# Mutating an antibody Fv against CutA

The target is the bacterial divalent-cation tolerance protein CutA: MTAHMIYVIAPNETEAFNISQTLVDEHLVACANILPGMISIYRWKDSIEQSQEVLLLLKTTKANIKAVTERVISLHSYECPCVVNWPITGGNLAFLNWIKTETSSQ

The starting Fv, numbered sequentially along each chain, is: VH: QVQLVQSGAEVKKPGSSVKVSCKSSGGLSRRQLISWVRQAPGQGLDWMGGILLKNGRTAYAQKFQGRVTISADIFSNTAYMELNSLTSEDTAVYFCARTGTEGPEMDREVWGQGTTVTVSS VL: QSALTQPPAVSGTPGQRVTISCSGSDSKIGFFDVNWYQQFPGTAPKLLIYSNNQRPSVVPDRFSGSKSGTSASLAISGLQSEDEAEYYCAAVVDVFNHEVFGGGTQLTVL

Folding the sequences together gives this model.
Amino acid sequence: MTAHMIYVIAPNETEAFNISQTLVDEHLVACANILPGMISIYRWKDSIEQSQEVLLLLKTTKANIKAVTERVISLHSYECPCVVNWPITGGNLAFLNWIKTETSSQ
Amino acid sequence: QVQLVQSGAEVKKPGSSVKVSCKSSGGLSRRQLISWVRQAPGQGLDWMGGILLKNGRTAYAQKFQGRVTISADIFSNTAYMELNSLTSEDTAVYFCARTGTEGPEMDREVWGQGTTVTVSS
Amino acid sequence: QSALTQPPAVSGTPGQRVTISCSGSDSKIGFFDVNWYQQFPGTAPKLLIYSNNQRPSVVPDRFSGSKSGTSASLAISGLQSEDEAEYYCAAVVDVFNHEVFGGGTQLTVL
Repeated sequence: MTAHMIYVIAPNETEAFNISQTLVDEHLVACANILPGMISIYRWKDSIEQSQEVLLLLKTTKANIKAVTERVISLHSYECPCVVNWPITGGNLAFLNWIKTETSSQ
Repeated sequence: QVQLVQSGAEVKKPGSSVKVSCKSSGGLSRRQLISWVRQAPGQGLDWMGGILLKNGRTAYAQKFQGRVTISADIFSNTAYMELNSLTSEDTAVYFCARTGTEGPEMDREVWGQGTTVTVSS
Repeated sequence: QSALTQPPAVSGTPGQRVTISCSGSDSKIGFFDVNWYQQFPGTAPKLLIYSNNQRPSVVPDRFSGSKSGTSASLAISGLQSEDEAEYYCAAVVDVFNHEVFGGGTQLTVL
């Protein structure tokens, strides 16, 4: 079992919702968490900028990471969207098995 | 500084087509989208479709699907909307809008002045 | 998609605070960002509020927006005669800036 968390930054709630619904519907992720109200601070060309963005957390398996990453990029409005991942090293085994079950499409 | 200048008013017969242009004085970039909205006389706003300049993908409102084509030429800084098979119900003012999709211009939205299209027999 | 419902007209006197409502019948509209527009006769709409409650820097801070559930509200404090216009809410339903507009609200300043 190799569950992974995927971290995505979306520009707004609409895009976060559409990405999340698509990925869950296609069985690419088991679930998605949408956390609005984040403030992003970044350098844009020669200036430090800030903006409000939305955090999207996705739970899937290692086998699906490439497919999820590509699907997020295709749905995302940004030219270079933040889509990164890390392994889930442990936790509730029943929940981790559920992730595998929900992402094992027919 | 940034303005969207649309082509002039048009009078059309039923069954014909119209193509409205929308030129961005500040240019077009891959971090923008162009949308088209129309407003019939005395009525509200009606979204027609849009184009993402990142990759040229388009989407159209269901009621216009099959009759409308939206395109953009980043080289000429111009977007286009073509509506076919016109009826009197298509008489309206047609607006283009440019919206940033990434970075500090994401909340920037600029509208064209509108193009009046009159469809009469 | 369900249309957004706005009152057809509201009125106020200079200095007052007025509120324009926008409600949807579809529970999924509550997940979409809401924009607000001001339109004077014969002109293009002007964006007042985006992403439910964010204000472009050129828009005075007496304009504010909020959203709760499937309802959104535009508030105008310190009402001025130049605020007399048509106001539209819109739900943004996809990445193409697909906006489902409300029917519009005519604001009269008495």

All structures and binding effects here are model predictions, and experiments might show something different.

## Heavy-chain p.Arg31Lys / light-chain p.Asp94Glu

Does this pair weaken predicted binding? Yes, it does. Heavy-chain Arg31, in CDR-H1, lies against target Trp44 and forms a salt bridge with Glu79, while light-chain Asp94 only grazes the target. Both charges are conserved, yet the mutant has no reliable pose, so shape may matter too. The starting Fv remains the working design.

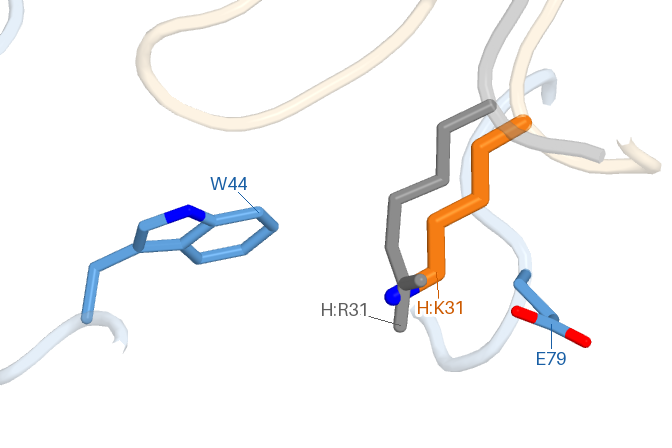
Heavy-chain p.Arg31Lys near target Trp44 and Glu79, with the old side chain gray, the new one orange and target residues blue. Here and below, any dashes link polar atoms that lie close in one sampled model; only those that persist from model to model count as bonds in the text.

## Heavy-chain p.Pro104Trp / light-chain p.Asp33Leu/p.Val92Thr

Is this a gain-of-affinity combination? No, predicted affinity falls sharply, and the model cannot place the mutant confidently. Heavy-chain Pro104 contacts target Trp44 and Glu49, and the light-chain Val92 backbone hydrogen-bonds to Thr14. Light-chain Asp33, in CDR-L1, hydrogen-bonds to Thr14 and the backbone of Glu13 and Thr14. Leucine's side chain cannot do that, making it one plausible culprit.

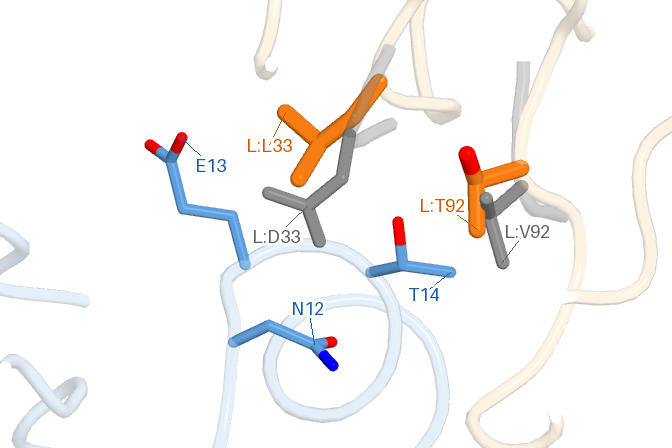
Light-chain p.Asp33Leu/p.Val92Thr beside target Asn12, Glu13 and Thr14.

## Heavy-chain p.Gly103Pro

Would this mutant bind more weakly or more strongly? More strongly, the model predicts. Glycine at this CDR-H3 position merely brushes target Tyr42 and Trp44, whereas proline rests against Ser51, Glu53 and Tyr78. The added surface, and perhaps a stiffer loop, seem to outweigh heavy-chain Glu102 losing contact with Trp44. This becomes the working design.

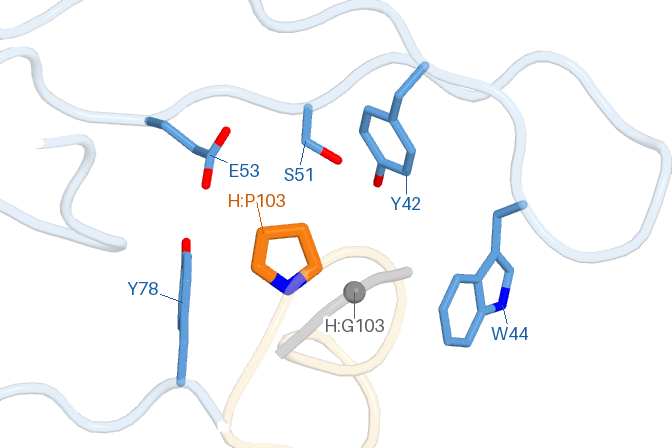
Heavy-chain p.Gly103Pro among target Tyr42, Trp44, Ser51, Glu53 and Tyr78.

## Heavy-chain p.Arg31Tyr / light-chain p.Phe31Pro

Is the predicted effect enhancing, neutral or detrimental? About neutral, so neither mutation is kept. Heavy-chain Tyr31 retains arginine's contact with target Trp44 and adds Glu79, while light-chain Pro31 meets Phe17 as phenylalanine did. Heavy-chain Arg30 and Lys54 shed some contacts, which may offset any gain.

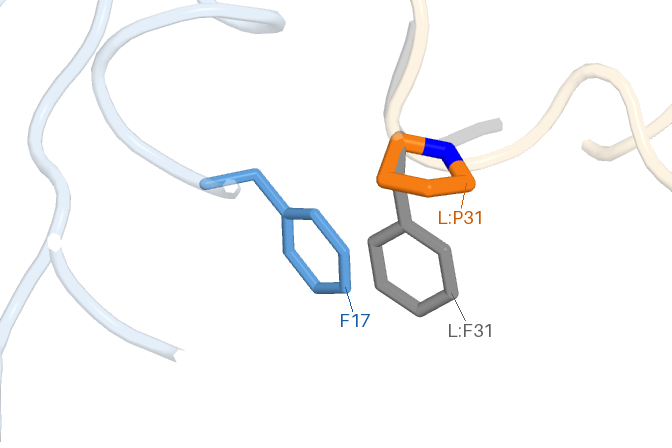
Light-chain p.Phe31Pro next to target Phe17.

## Heavy-chain p.Glu105Trp / light-chain p.Asp33Asn/p.Val95Gly

Do these mutations tend to improve or spoil binding? They spoil it badly in the prediction, leaving no dependable pose. Heavy-chain Glu105 hardly reaches target Trp44, and light-chain Val95 leans on Glu15 with a side chain that glycine lacks. Asparagine resembles light-chain Asp33 but swaps an acceptor oxygen for a donor group, possibly upsetting the bonds to target Glu13 and Thr14.

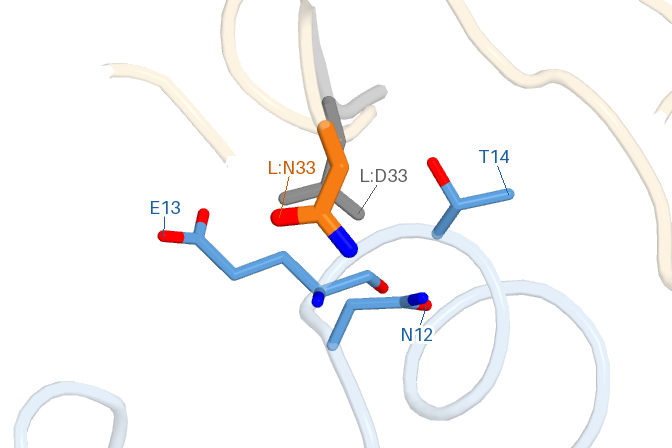
Light-chain p.Asp33Asn, laid onto the earlier design's pose, near target Asn12, Glu13 and Thr14.

## Heavy-chain p.Arg31Val / light-chain p.Val93Ser

Is binding lost here? Yes, predicted binding declines steeply, and the pose becomes uncertain. Valine may be too short to reach target Trp44 from heavy-chain position 31, as arginine and tyrosine do. Light-chain Val93 bonds to target Asn18 through its backbone, so any harm from serine may be indirect.

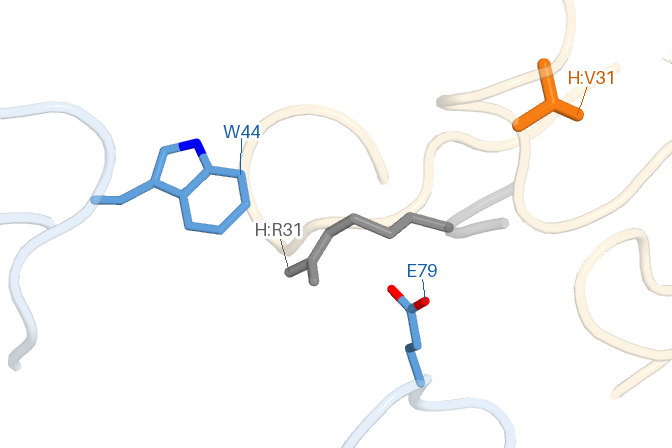
Heavy-chain p.Arg31Val, laid onto the earlier design's pose, near target Trp44 and Glu79.

## Heavy-chain p.Thr101Lys/p.Pro104Phe

Does this pair weaken binding? No, predicted binding looks about the same, and the working design stands. Heavy-chain Lys101 trades threonine's backbone hydrogen bond to target Ser77 for packing there and a salt bridge with Glu15. Heavy-chain Phe104 keeps proline's contact with Trp44 but loses Tyr42, and other contacts slip. Gains and losses apparently cancel.

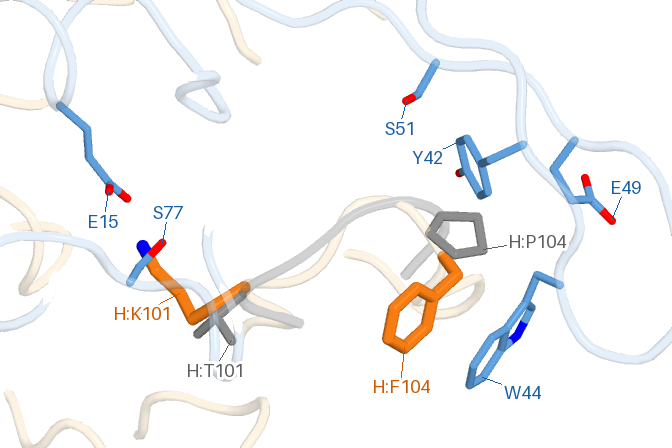
Heavy-chain p.Thr101Lys/p.Pro104Phe with target Glu15, Tyr42, Trp44 and Ser77.

## Heavy-chain p.Glu102Arg / light-chain p.Ser51Asn

Is this a gain-of-affinity pair? Yes, predicted affinity improves. Heavy-chain Arg102 stays against target Tyr78 but gives up glutamate's hydrogen bond to the Glu79 backbone; a positive charge may suit this acidic neighborhood better. In CDR-L2, light-chain Asn51 hydrogen-bonds to target Asn12, which serine scarcely reaches. Either could be responsible, and both join the working design.

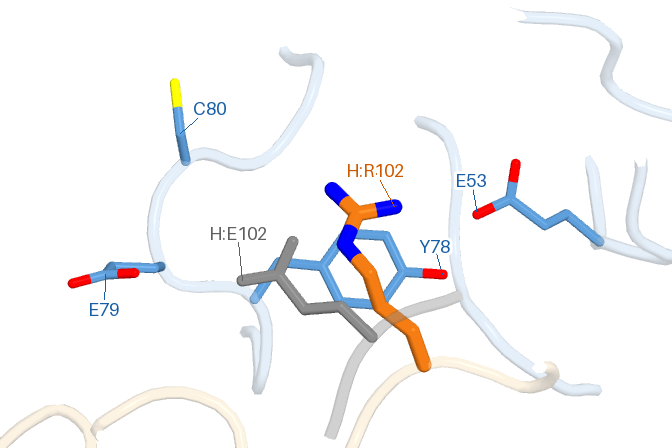
Heavy-chain p.Glu102Arg near target Glu53, Tyr78 and Glu79.

## Light-chain p.Val93Leu

Would this mutant bind more weakly or more strongly? Probably neither, by the model's estimate. This CDR-L3 residue hydrogen-bonds to target Asn18 through its backbone, which leucine offers just as valine does. The working design keeps valine.

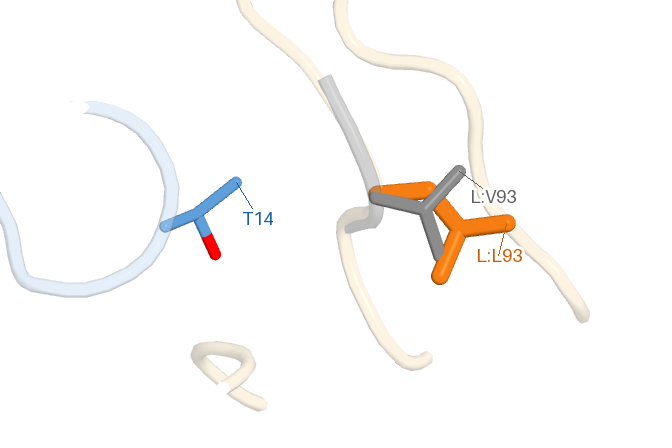
Light-chain p.Val93Leu beside target Thr14.

## Heavy-chain p.Arg30Lys/p.Leu52Phe

How should we classify the predicted effect? As detrimental, so the pair is dropped. Heavy-chain Arg30 lies along target Glu79 and forms a salt bridge with it, whereas the shorter lysine makes only glancing contact. Heavy-chain Phe52 meets target Ser77 more fully than leucine does, apparently without making up for that loss.

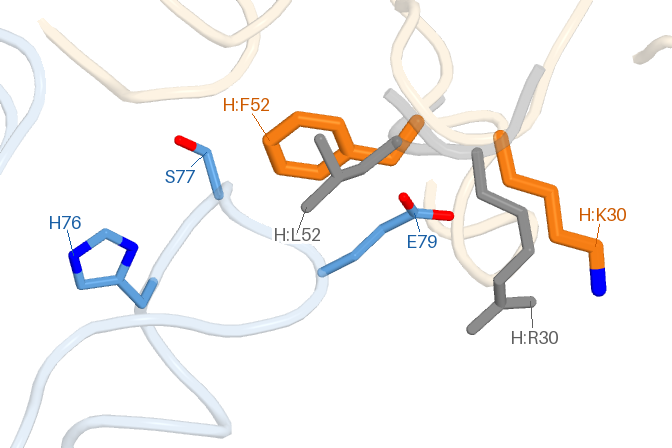
Heavy-chain p.Arg30Lys/p.Leu52Phe near target His76, Ser77 and Glu79.

## Heavy-chain p.Arg102Thr/p.Pro103Val

Do these mutations improve or spoil binding? They are predicted to spoil it severely, with no trustworthy pose. Heavy-chain Arg102 covers target Tyr78, and its neighbor Pro103 now touches Pro11 and Glu53. Two short, beta-branched residues may lose that reach or distort CDR-H3.

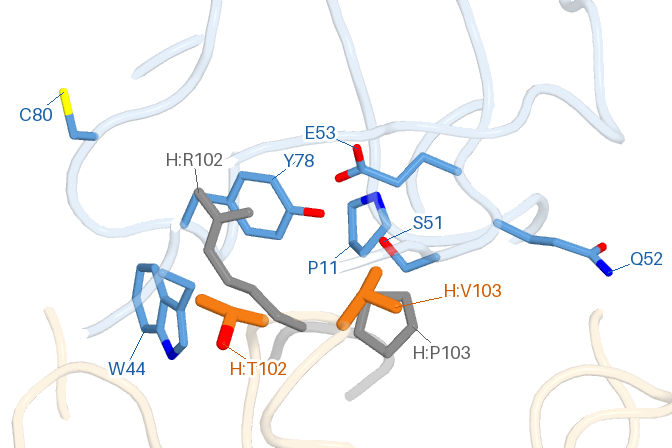
Heavy-chain p.Arg102Thr/p.Pro103Val near target Pro11, Glu53 and Tyr78.

## Heavy-chain p.Pro104Leu / light-chain p.Asp33Tyr

Is binding lost with this pair? Yes, predicted binding drops heavily, and no clear pose emerges. Heavy-chain Pro104 currently contacts target Ser51, but that position accommodated phenylalanine in an earlier mutant. Suspicion therefore leans toward light-chain Tyr33, whose ring seems ill suited to aspartate's close bonds with target Glu13 and Thr14.

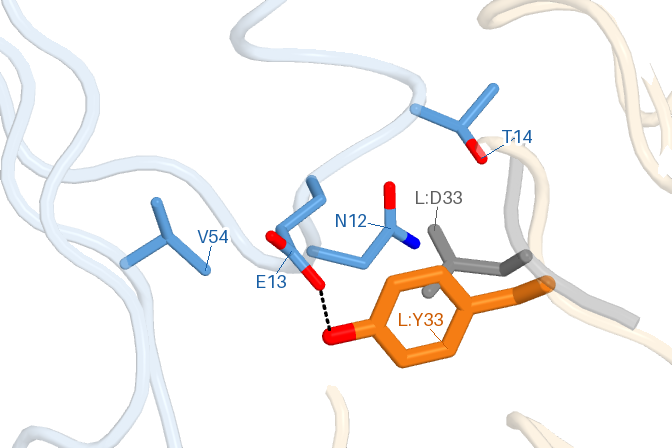
Light-chain p.Asp33Tyr beside target Asn12, Glu13 and Thr14.

## Heavy-chain p.Thr101Leu / light-chain p.Asn51Ser

Does this pair weaken predicted binding? Yes, greatly. Heavy-chain Leu101 touches target Ser77 as threonine does, but returning to light-chain Ser51 removes the hydrogen bond to Asn12. Heavy-chain Lys54 also loses its bond to the target Ile73 backbone, although new contacts form with Trp44. The result suggests that light-chain Asn51 is useful without isolating its effect.

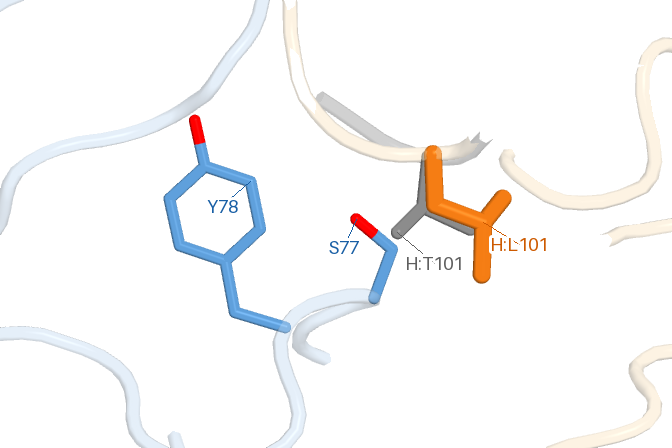
Heavy-chain p.Thr101Leu near target Ser77 and Tyr78.

## Heavy-chain p.Leu52Ile / light-chain p.Asp33Glu

Do these conservative mutations gain affinity? No, predicted affinity is much lower, and the pose is unresolved. Heavy-chain Leu52 only skims target Ser77. Glutamate keeps the charge of light-chain Asp33, but its extra carbon may push the carboxylate out of register with the backbone of target Glu13 and Thr14.

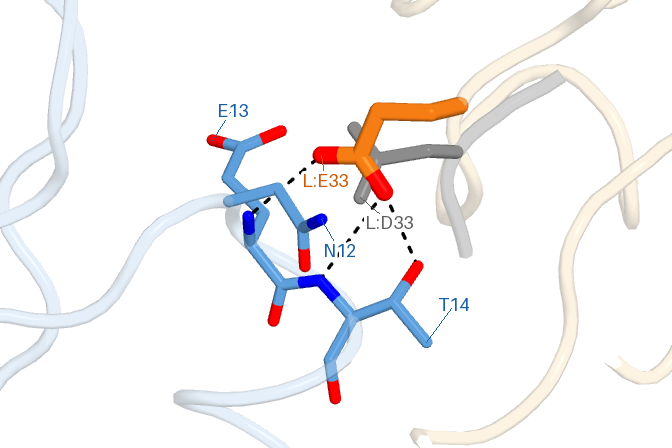
Light-chain p.Asp33Glu beside target Asn12, Glu13 and Thr14.

## Light-chain p.Phe31Glu/p.Val93Gln/p.Val95Lys

Would this mutant bind more weakly or more strongly? Far more weakly, most likely, and the model settles on no pose. Light-chain Phe31 lies against target Phe17, Val93 bonds through its backbone to Asn18, and Val95 now contacts Ser77. All three nonpolar side chains turn polar or charged, and burying such groups is probably costly. The working design is unchanged.

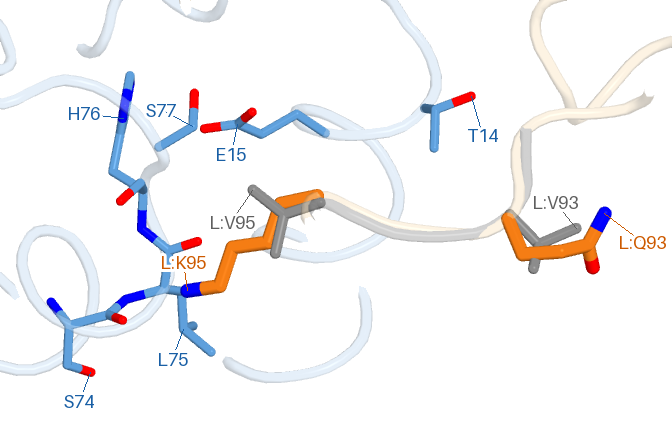
Light-chain p.Val93Gln/p.Val95Lys, laid onto the earlier design's pose, near target Thr14, Glu15 and Ser77.

## Heavy-chain p.Asp107Gly / light-chain p.Phe32Leu/p.Val93Leu

Is the predicted effect enhancing, neutral or detrimental? Enhancing, and all three are carried forward. Heavy-chain position 107 has no stable target contact either way. Light-chain Leu32 keeps target Thr14 but loses Phe17, and Leu93, neutral alone, retains its backbone bond to Asn18. Heavy-chain Arg31 regains target Trp44, but the contacts otherwise do little to explain the gain.

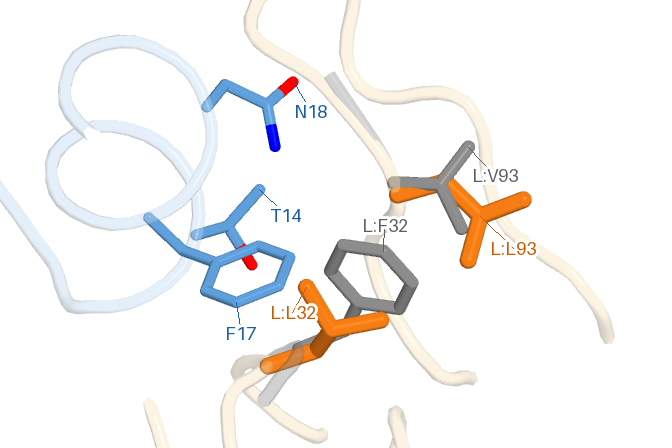
Light-chain p.Phe32Leu/p.Val93Leu near target Thr14, Phe17 and Asn18.

## Light-chain p.Ile29Leu/p.Phe31His

Does this pair improve or spoil binding? It seems to do neither in the model, and is not kept. Light-chain position 29 has no lasting target contact before or after, and His31 replaces phenylalanine against target Phe17. Like proline earlier, histidine offers a ring, which may be enough here.

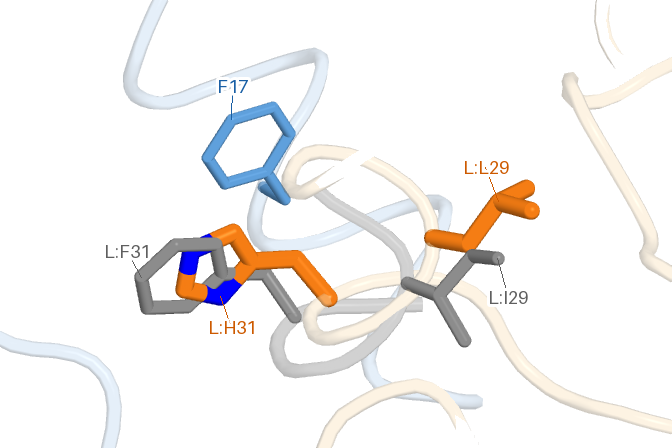
Light-chain p.Ile29Leu/p.Phe31His near target Phe17.

## Heavy-chain p.Pro103His / light-chain p.Val34Ile

Is binding lost with this pair? No, predicted binding strengthens, and both mutations are kept. Heavy-chain His103 preserves proline's contacts with target Pro11 and Glu53, adds Ser51, and hydrogen-bonds to the backbone of Pro11 and Gln52. Heavy-chain Arg102 and Pro104 also settle against target Trp44. Light-chain position 34 makes no steady target contact with either side chain, so histidine is the likelier contributor, though it is not tested alone.

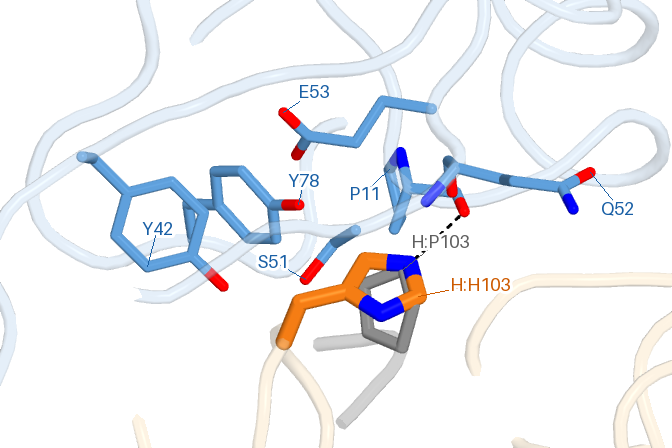
Heavy-chain p.Pro103His among target Pro11, Ser51, Gln52 and Glu53.

## What CutA wants from a binder

That mutant is the best design overall: VH: QVQLVQSGAEVKKPGSSVKVSCKSSGGLSRRQLISWVRQAPGQGLDWMGGILLKNGRTAYAQKFQGRVTISADIFSNTAYMELNSLTSEDTAVYFCARTGTRHPEMGREVWGQGTTVTVSS VL: QSALTQPPAVSGTPGQRVTISCSGSDSKIGFLDINWYQQFPGTAPKLLIYNNNQRPSVVPDRFSGSKSGTSASLAISGLQSEDEAEYYCAAVLDVFNHEVFGGGTQLTVL

It carries heavy-chain p.Glu102Arg/p.Gly103His/p.Asp107Gly and light-chain p.Phe32Leu/p.Val34Ile/p.Ser51Asn/p.Val93Leu. Its interface is modelled confidently, and its predicted binding is far better than the start's.

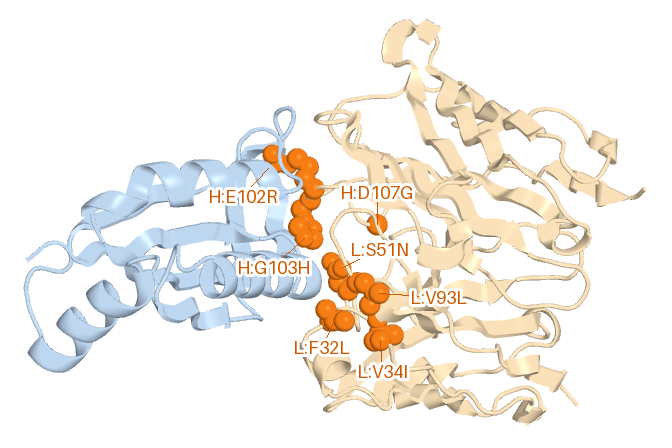
The final complex, with the target pale blue, the binder pale orange and side chains that differ from the start as orange spheres.

On the heavy chain, the predictions favor Arg30 paired with target Glu79, and Lys54 bonding to the backbone of Ile73, His76 and Tyr78. They favor large side chains at heavy-chain 31 and 102, against target Trp44 and Tyr78. Heavy-chain 103 does best with a ring that both packs and hydrogen-bonds between target Pro11 and the Ser51–Glu53 strand.

On the light chain, they favor Asp33 bonding to target Glu13 and Thr14, Asn51 reaching Asn12, and a ring at position 31 against Phe17. Light-chain 92 and 93 hold target Thr14 and Asn18 through their backbones, with valine or leucine suiting 93.

The predictions argue against lysine for the CDR-H1 arginines, short branched residues at heavy-chain 102 and 103, and polar replacements for the light chain's nonpolar contacts. Above all, they favor leaving light-chain Asp33 alone: every mutant that replaces it fares far worse, although each carries other mutations too.